Interviewer: A leucine at the start of a helix, just past a loop, marks this site on the target, an Lrp/AsnC family transcriptional regulator from Pseudomonadota.

The target sequence is: MNDIDRKIIALLRDNARLPISELAKKTGVSRVTLQKRIRLLESSGEIAGYTVRLKPQQDDRIRAWMSIAVEGNKAAAIIQDLRGEPAIATLHTTNGRWDILVEIHCDTLGKFDSLLGRIRRIPGVANSETSILLSTRKV

The starting minibinder, 91 residues long, is: SDAEVRRQFEEIVRLAREHGASLSKIILYLYGYVINNDENVEYVDDGFTVRAGRDTYTVTVGGRTFTFTRADVELLKVLSDELREAERRAQ

The two are predicted to dock like this:
Amino acid sequence: MNDIDRKIIALLRDNARLPISELAKKTGVSRVTLQKRIRLLESSGEIAGYTVRLKPQQDDRIRAWMSIAVEGNKAAAIIQDLRGEPAIATLHTTNGRWDILVEIHCDTLGKFDSLLGRIRRIPGVANSETSILLSTRKV
Amino acid sequence: SDAEVRRQFEEIVRLAREHGASLSKIILYLYGYVINNDENVEYVDDGFTVRAGRDTYTVTVGGRTFTFTRADVELLKVLSDELREAERRAQ
């Protein structure tokens, strides 16, 4: 991916509805070239799609990060279990003292507490640590 | 007792509404401090303060201070969920 493509992506990340004329002004590249590059980025899968960002809902969901240490070779089984959990928004493998990191979204504190307990009881989960997201200062 | 915790919860709800304090934040910080085993920390926001001590958790709202154990905070969690459900049904 070249420098022009990176610049196009950066501008579209900020505003995907920018007209081609504005992109041309900001990149210093012709409209024809921009259309070609954007089509290539879309067809190659470098741009996988577009979405909308909604304003945050006020104080109605519990959001948390949970770090999980896995014992032995059980990570694959644990990841498979976690992939089926609707309350998990993202699931990652990590390095360092933790093996798995998940982002949890729950509607109620009771459901959240139940989920933490269930995850801790999955065979191979050696330890866990949870940080509840209290306020968001940058998105 | 559970009855006393319920009465204190109802009073916190009333005071939070009167003073523009966010009940959901109050409960979230109390529960968060319990889950994280926090000690000697406090959070101050518009209309309320939540504090974690060694064995106790406090809420100050409307000039009044309420003190809870870990077990009390577990009940507050349940009461908060019940209130949110009741409010959703009334809408």
């Amino acid at each position: 991916m070249n420098d022009i493509d990176r610049k196009i992506i950066a501008l579209l990340r900020d505003n995907a509805r920018l007209p081609i004329s504005e992109l041309a002004k900001k990149t210093g590249v012709s409209r024809v070239t921009l259309q070609k590059r954007i089509r290539l980025l879309e067809s190659s899968g470098e741009i996988a799609g577009y979405t909308v960002r909604l304003k945050p809902q006020q104080d109605d969901r519990i959001r948390a990060w949970m770090s999980i240490a896995v014992e032995g070779n059980k990570a694959a089984a644990i990841i498979q279990d976690l992939r089926g959990e609707p309350a998990i928004a993202t699931l990652h493998t990590t390095n360092g003292r933790w093996d798995i990191l998940v982002e949890i979204h729950c509607d109620t504190l009771g459901k959240f507490d139940s989920l933490l307990g269930r995850i801790r009881r999955i065979p191979g989960v050696a330890n866990s640590e949870t940080s509840i997201l209290l306020s968001t200062r940058k998105v | 007792s559970d009855a006393e915790v319920r009465r204190q919860f109802e009073e916190i709800v009333r005071l939070a509404r009167e003073h523009g304090a966010s009940l959901s934040k109050i409960i979230l910080y109390l529960y968060g401090y319990v889950i994280n085993n926090d000690e000697n920390v406090e959070y101050v926001d518009d209309g309320f303060t939540v504090r974690a001590g060694r064995d106790t958790y406090t809420v100050t709202v409307g000039g009044r201070t309420f003190t809870f154990t870990r077990a009390d905070v577990e009940l507050l969690k349940v009461l908060s969920d019940e209130l949110r459900e009741a409010e959703r049904r009334a809408q």

How should we read the outcomes?

Designer: The structures and binding effects are all computed, and only experiments could confirm them.

Interviewer: What does S24->R do in the binder's second helix?

Designer: The starting design has no reliable placement on the target, so S24 has no contacts to describe. Computed binding goes up, and this variant becomes the incumbent, the best design so far and the basis for the next replacement. R24 lies against target D60 and hydrogen-bonds to its backbone. A long, positive side chain probably suits this acidic loop.

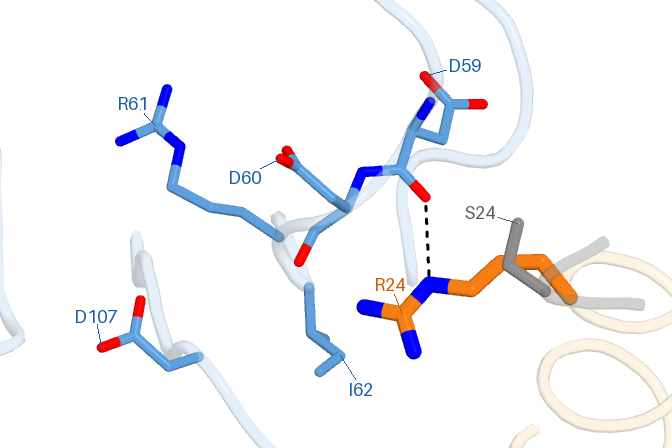
S24->R, with the old side chain gray, the new one orange, and target D59, D60, R61, I62 and D107 blue. The close-ups each come from a single predicted structure, whose polar contacts are dashed; the text counts only contacts that most of the models share.

Interviewer: And Y31->E, on the same helix?

Designer: Y31 rests against target L109, F112 and D113, with a hydrogen bond to D113. The replacement is predicted to destabilize the complex, so tyrosine stays. The variant cannot be placed reliably. Glutamate probably covers the hydrophobic patch poorly and brings a negative charge toward D113.

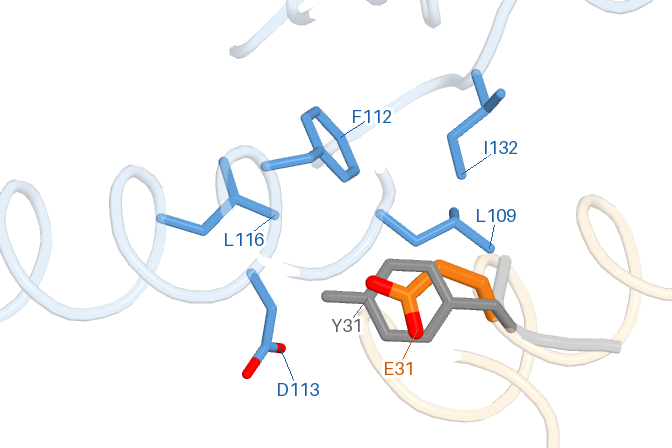
Y31->E beside target L109, F112, D113, L116 and I132.

Interviewer: What about Y29->K, also in helix 2?

Designer: Y29 leans on target L134. Lysine is computed to be favorable and joins the incumbent. K29 only grazes L134, but binder Y43, in the first strand, now settles against that leucine. The benefit may come from letting another ring take over the contact.

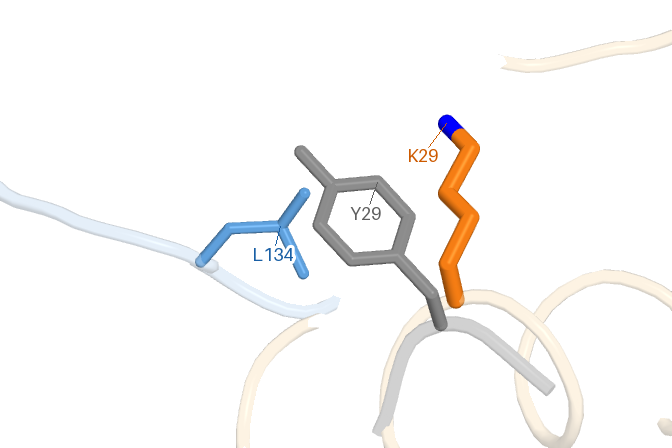
Y29->K next to target L134.

Interviewer: How does D81->W fare in the third helix?

Designer: D81 sits against target T108 and L109 and hydrogen-bonds to the backbone of L109 and G110. Computed binding goes down sharply, and the incumbent stands. W81 touches T108 without those bonds; binder L28 gains target I62, while binder I35 loses target I132. Aspartate probably caps the exposed backbone NH groups at the start of the target helix, which tryptophan cannot do.

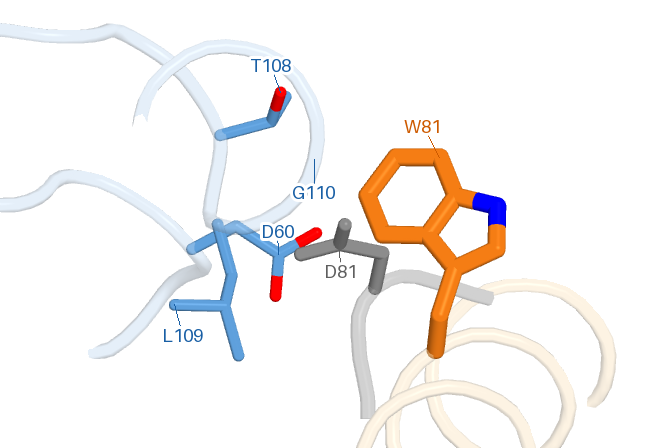
D81->W with target D60, T108, L109 and G110.

Interviewer: Back in helix 2, what follows from N36->L?

Designer: N36 contacts target T130 and hydrogen-bonds to its backbone. The replacement is computed to be unfavorable and is dropped. Leucine merely brushes target E129 and T130, and binder I35 loses both its contact with target L116 and its backbone hydrogen bond to target R120. This target strand seems to need a polar partner.

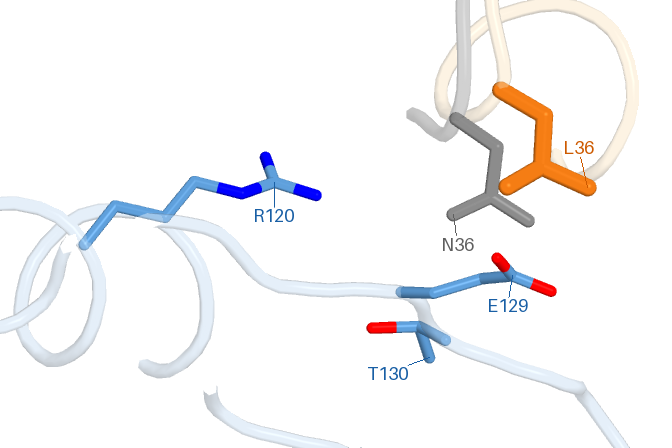
N36->L near target R120, E129 and T130.

Interviewer: What happens with L28->G?

Designer: From helix 2, L28 nestles against target I132 and L134. Glycine is predicted to destabilize the complex greatly, so leucine remains. G28 hardly reaches either residue, and although binder K29 picks up L134, binder R84 loses its salt bridge to target D60. Removing the side chain likely leaves a hydrophobic gap and may loosen the helix.

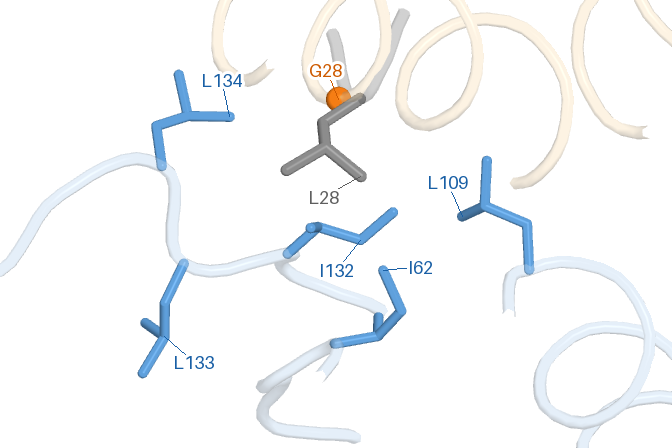
L28->G among target I62, L109, I132, L133 and L134.

Interviewer: And reversing a charge with R24->E?

Designer: R24 hydrogen-bonds to the backbone of target D60. With glutamate, computed binding goes down, so the incumbent keeps arginine. E24 finds no lasting partner, and the salt bridge from binder R84 to D60 disappears. Glutamate cannot donate a hydrogen bond to a backbone carbonyl, and the acidic loop probably repels it.

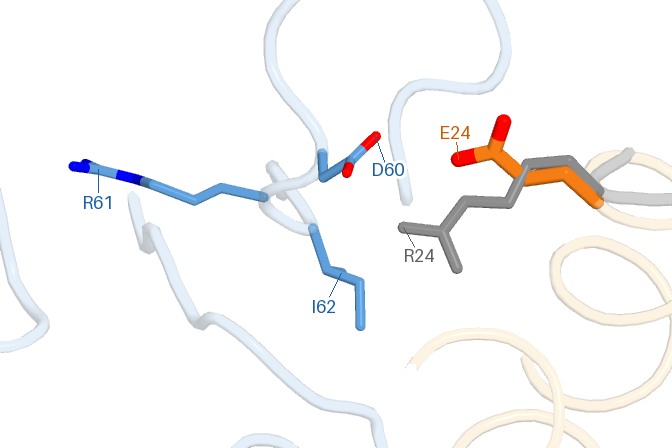
R24->E beside target D60, R61 and I62.

Interviewer: What does V44->T do in the first strand?

Designer: V44 makes no consistent contact with the target. Computed binding is essentially unchanged, and valine stays. Threonine makes none either, which probably explains why a similarly sized, more polar side chain matters so little.

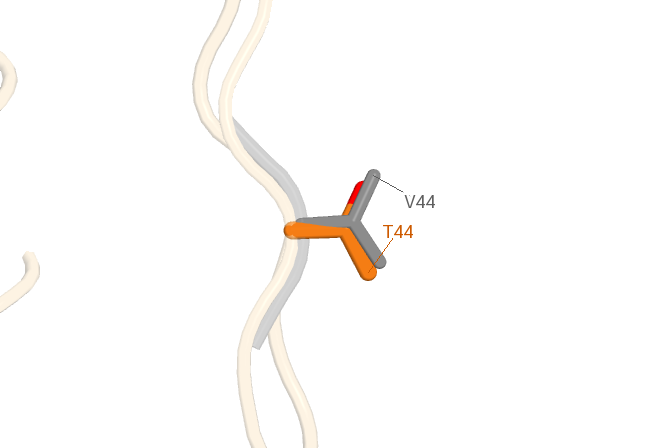
V44->T, with no target residue close enough to draw.

Interviewer: How about S80->F, in helix 3?

Designer: S80 only skims target L109. Phenylalanine is predicted to stabilize the complex and is carried forward. Its ring presses against L109, and binder L28 now reaches that leucine too. Together they probably bury hydrophobic surface that the small serine leaves exposed.

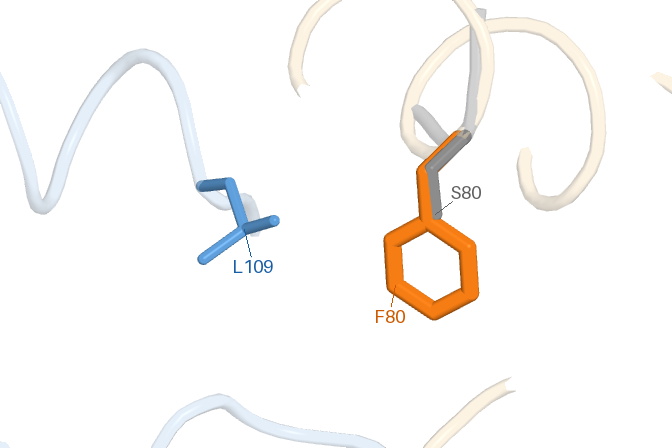
S80->F next to target L109.

Interviewer: What comes of I35->V, in helix 2?

Designer: I35 touches target L116, T130 and I132. The replacement is computed to be about neutral, so the incumbent retains isoleucine. Of those three contacts valine keeps L116, and its backbone hydrogen-bonds to target R120. A smaller branched side chain apparently suffices.

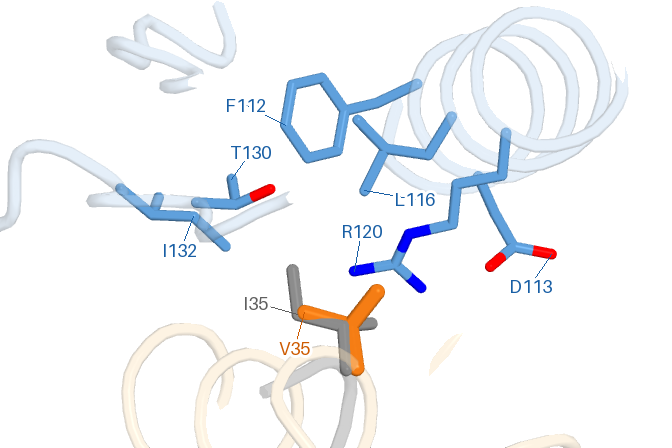
I35->V with target F112, D113, L116, R120, T130 and I132.

Interviewer: And K77->I, in helix 3?

Designer: K77 lies along target L109 and D113 and forms a salt bridge with D113. Computed binding goes up, making this variant the incumbent. I77 touches both residues without the bridge. Binder I35 loses target I132, but binder E74 no longer sits close to the like-charged D113. Less repulsion and a more hydrophobic neighbor for L109 may outweigh the losses.

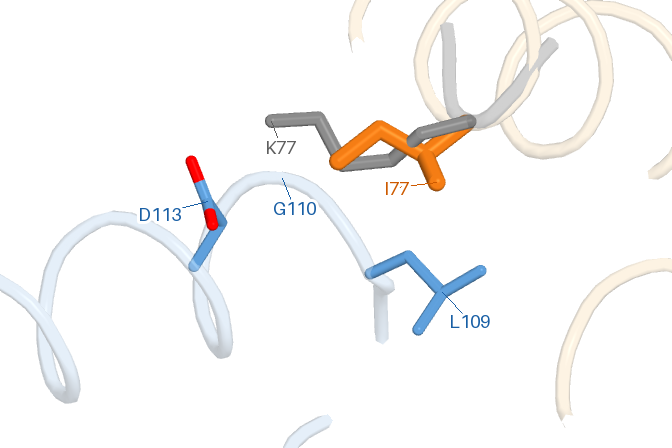
K77->I beside target L109, G110 and D113.

Interviewer: What is the prediction for D81->L?

Designer: D81 still contacts target T108 and L109 and bonds to the backbone of L109 and G110. Leucine is computed to be strongly unfavorable and is not kept. It touches L109 but makes neither bond, while binder I77 loses target D113 and binder F80 loses L109. Binder R24 shifts its hydrogen bond from the backbone of target D60 to that of D59, binder L28 gains target I62, and binder R88 forms a salt bridge with D60. These gains apparently cannot make up for the helix cap and the packing around it.

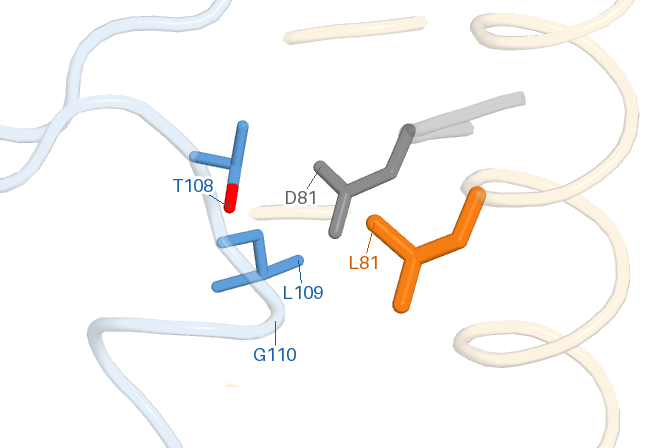
D81->L near target T108, L109 and G110.

Interviewer: How does L28->Y compare with the incumbent?

Designer: L28 now contacts target L109, I132 and L134. Computed binding holds roughly level, and leucine stays. Tyrosine keeps those partners and adds target I62, while binder R24 trades hydrogen bonds to the backbone of target D60 and R61 for one to that of L134. Considering glycine too, this position seems to need hydrophobic bulk but tolerate different shapes.

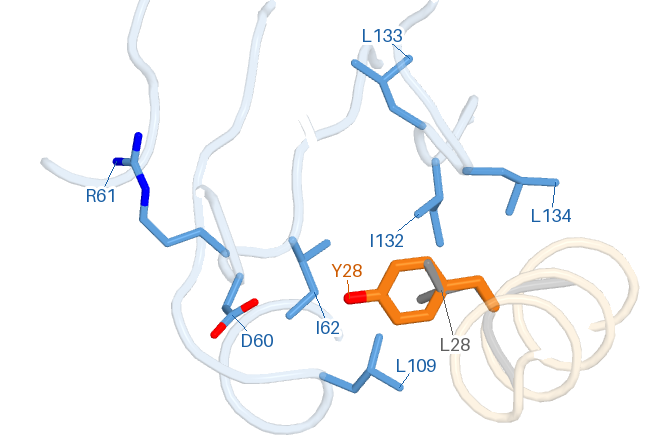
L28->Y among target D60, R61, I62, L109, I132, L133 and L134.

Interviewer: What about N36->D?

Designer: N36 rests on target T130, bonded to its backbone. Aspartate is predicted to destabilize the complex, so asparagine remains. D36 makes only glancing contact with T130, and binder F80 loses target L109, though binder R88 gains a salt bridge to target D60. Aspartate has nearly the same shape as asparagine but, like leucine, lacks its side-chain hydrogen-bond donor, which suggests that the amide is what matters.

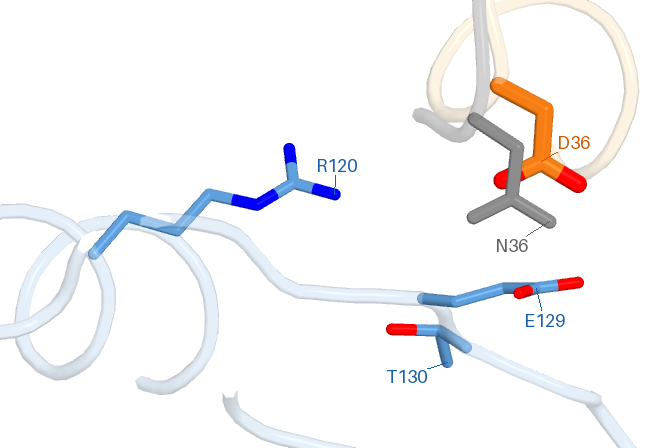
N36->D with target R120, E129 and T130.

Interviewer: And D81->M?

Designer: The aspartate sits against target T108 and L109, bonded to the L109 and G110 backbone. Computed binding goes down, leaving the incumbent in place. Methionine touches only L109, and binder I77 and F80 again lose target D113 and L109, respectively. Binder R24 moves its bond from target D60 to D59, while binder K25 gains target L134 and binder L28 gains target I62. Flexibility may make methionine less costly than leucine or tryptophan, but none of them can cap the helix as aspartate does.

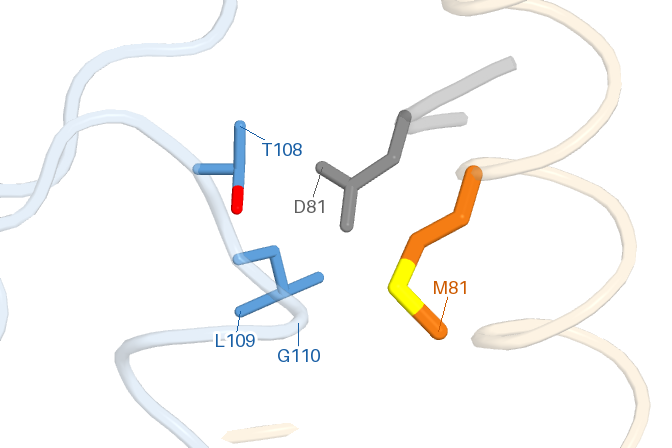
D81->M beside target T108, L109 and G110.

Interviewer: In the second strand, what does T49->V do?

Designer: T49 has no persistent target partner. The predicted stability of the complex is about the same, and threonine is retained. Valine also stays out of contact, so exchanging a hydroxyl for a methyl here probably leaves the interface alone.

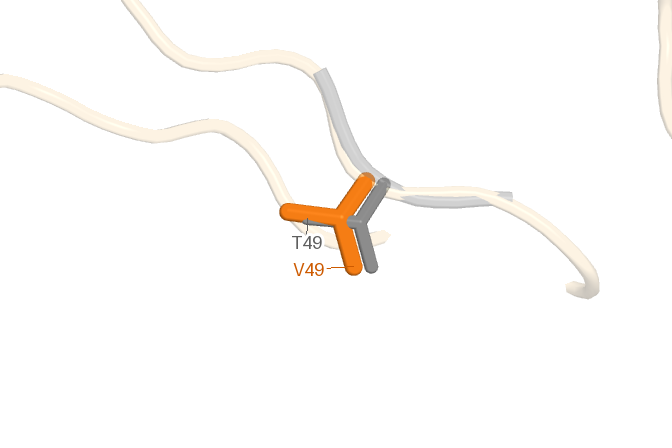
T49->V, with no target residue near enough to show.

Interviewer: What happens with F80->L?

Designer: F80 lies against target L109. The replacement is computed to be unfavorable, so phenylalanine stays. Leucine, like serine, scarcely reaches L109. Hydrophobic character alone seems insufficient without the ring's reach and broad face.

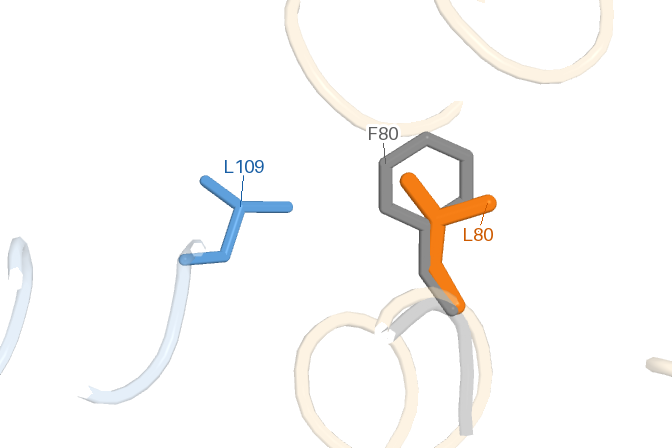
F80->L next to target L109.

Interviewer: Which design ranks best overall?

Designer: The incumbent carrying S24->R, Y29->K, S80->F and K77->I. Its computed binding is far above that of the start, and its interface is predicted with confidence.

Its sequence is: SDAEVRRQFEEIVRLAREHGASLRKIILKLYGYVINNDENVEYVDDGFTVRAGRDTYTVTVGGRTFTFTRADVELLIVLFDELREAERRAQ

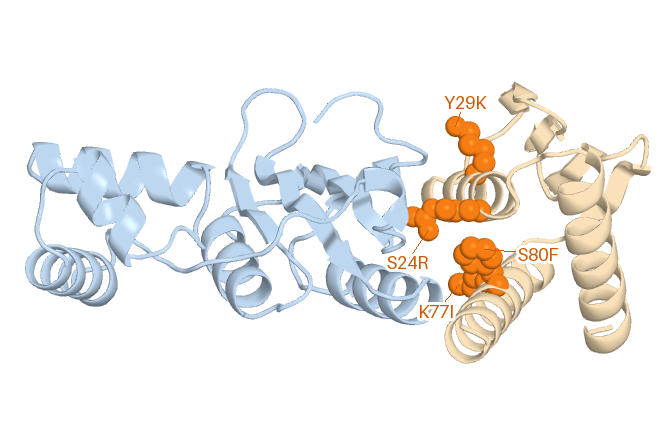
The whole final complex, with the target pale blue, the binder pale orange, and side chains that differ from the start as orange spheres.

Interviewer: What does this target want from a binder?

Designer: The predictions favor hydrophobic cover around target L109, supplied by binder Y31, I77, F80 and either leucine or tyrosine at 28. Position 28 also covers target I132 and L134, with binder Y43 helping at L134, while isoleucine or valine at binder position 35 meets target L116.

Around that patch, they favor polar side chains that bond to the target's backbone: binder D81 at L109 and G110, binder N36 at T130, and binder R24 and R84 at the D60 loop.

They disfavor glutamate at binder positions 24 and 31, glycine at 28, leucine or aspartate at 36, and above all a hydrophobic replacement at 81. Lysine is preferred to tyrosine at 29, isoleucine to lysine at 77, and phenylalanine to serine or leucine at 80. The conservative replacements at 44 and 49 make little predicted difference.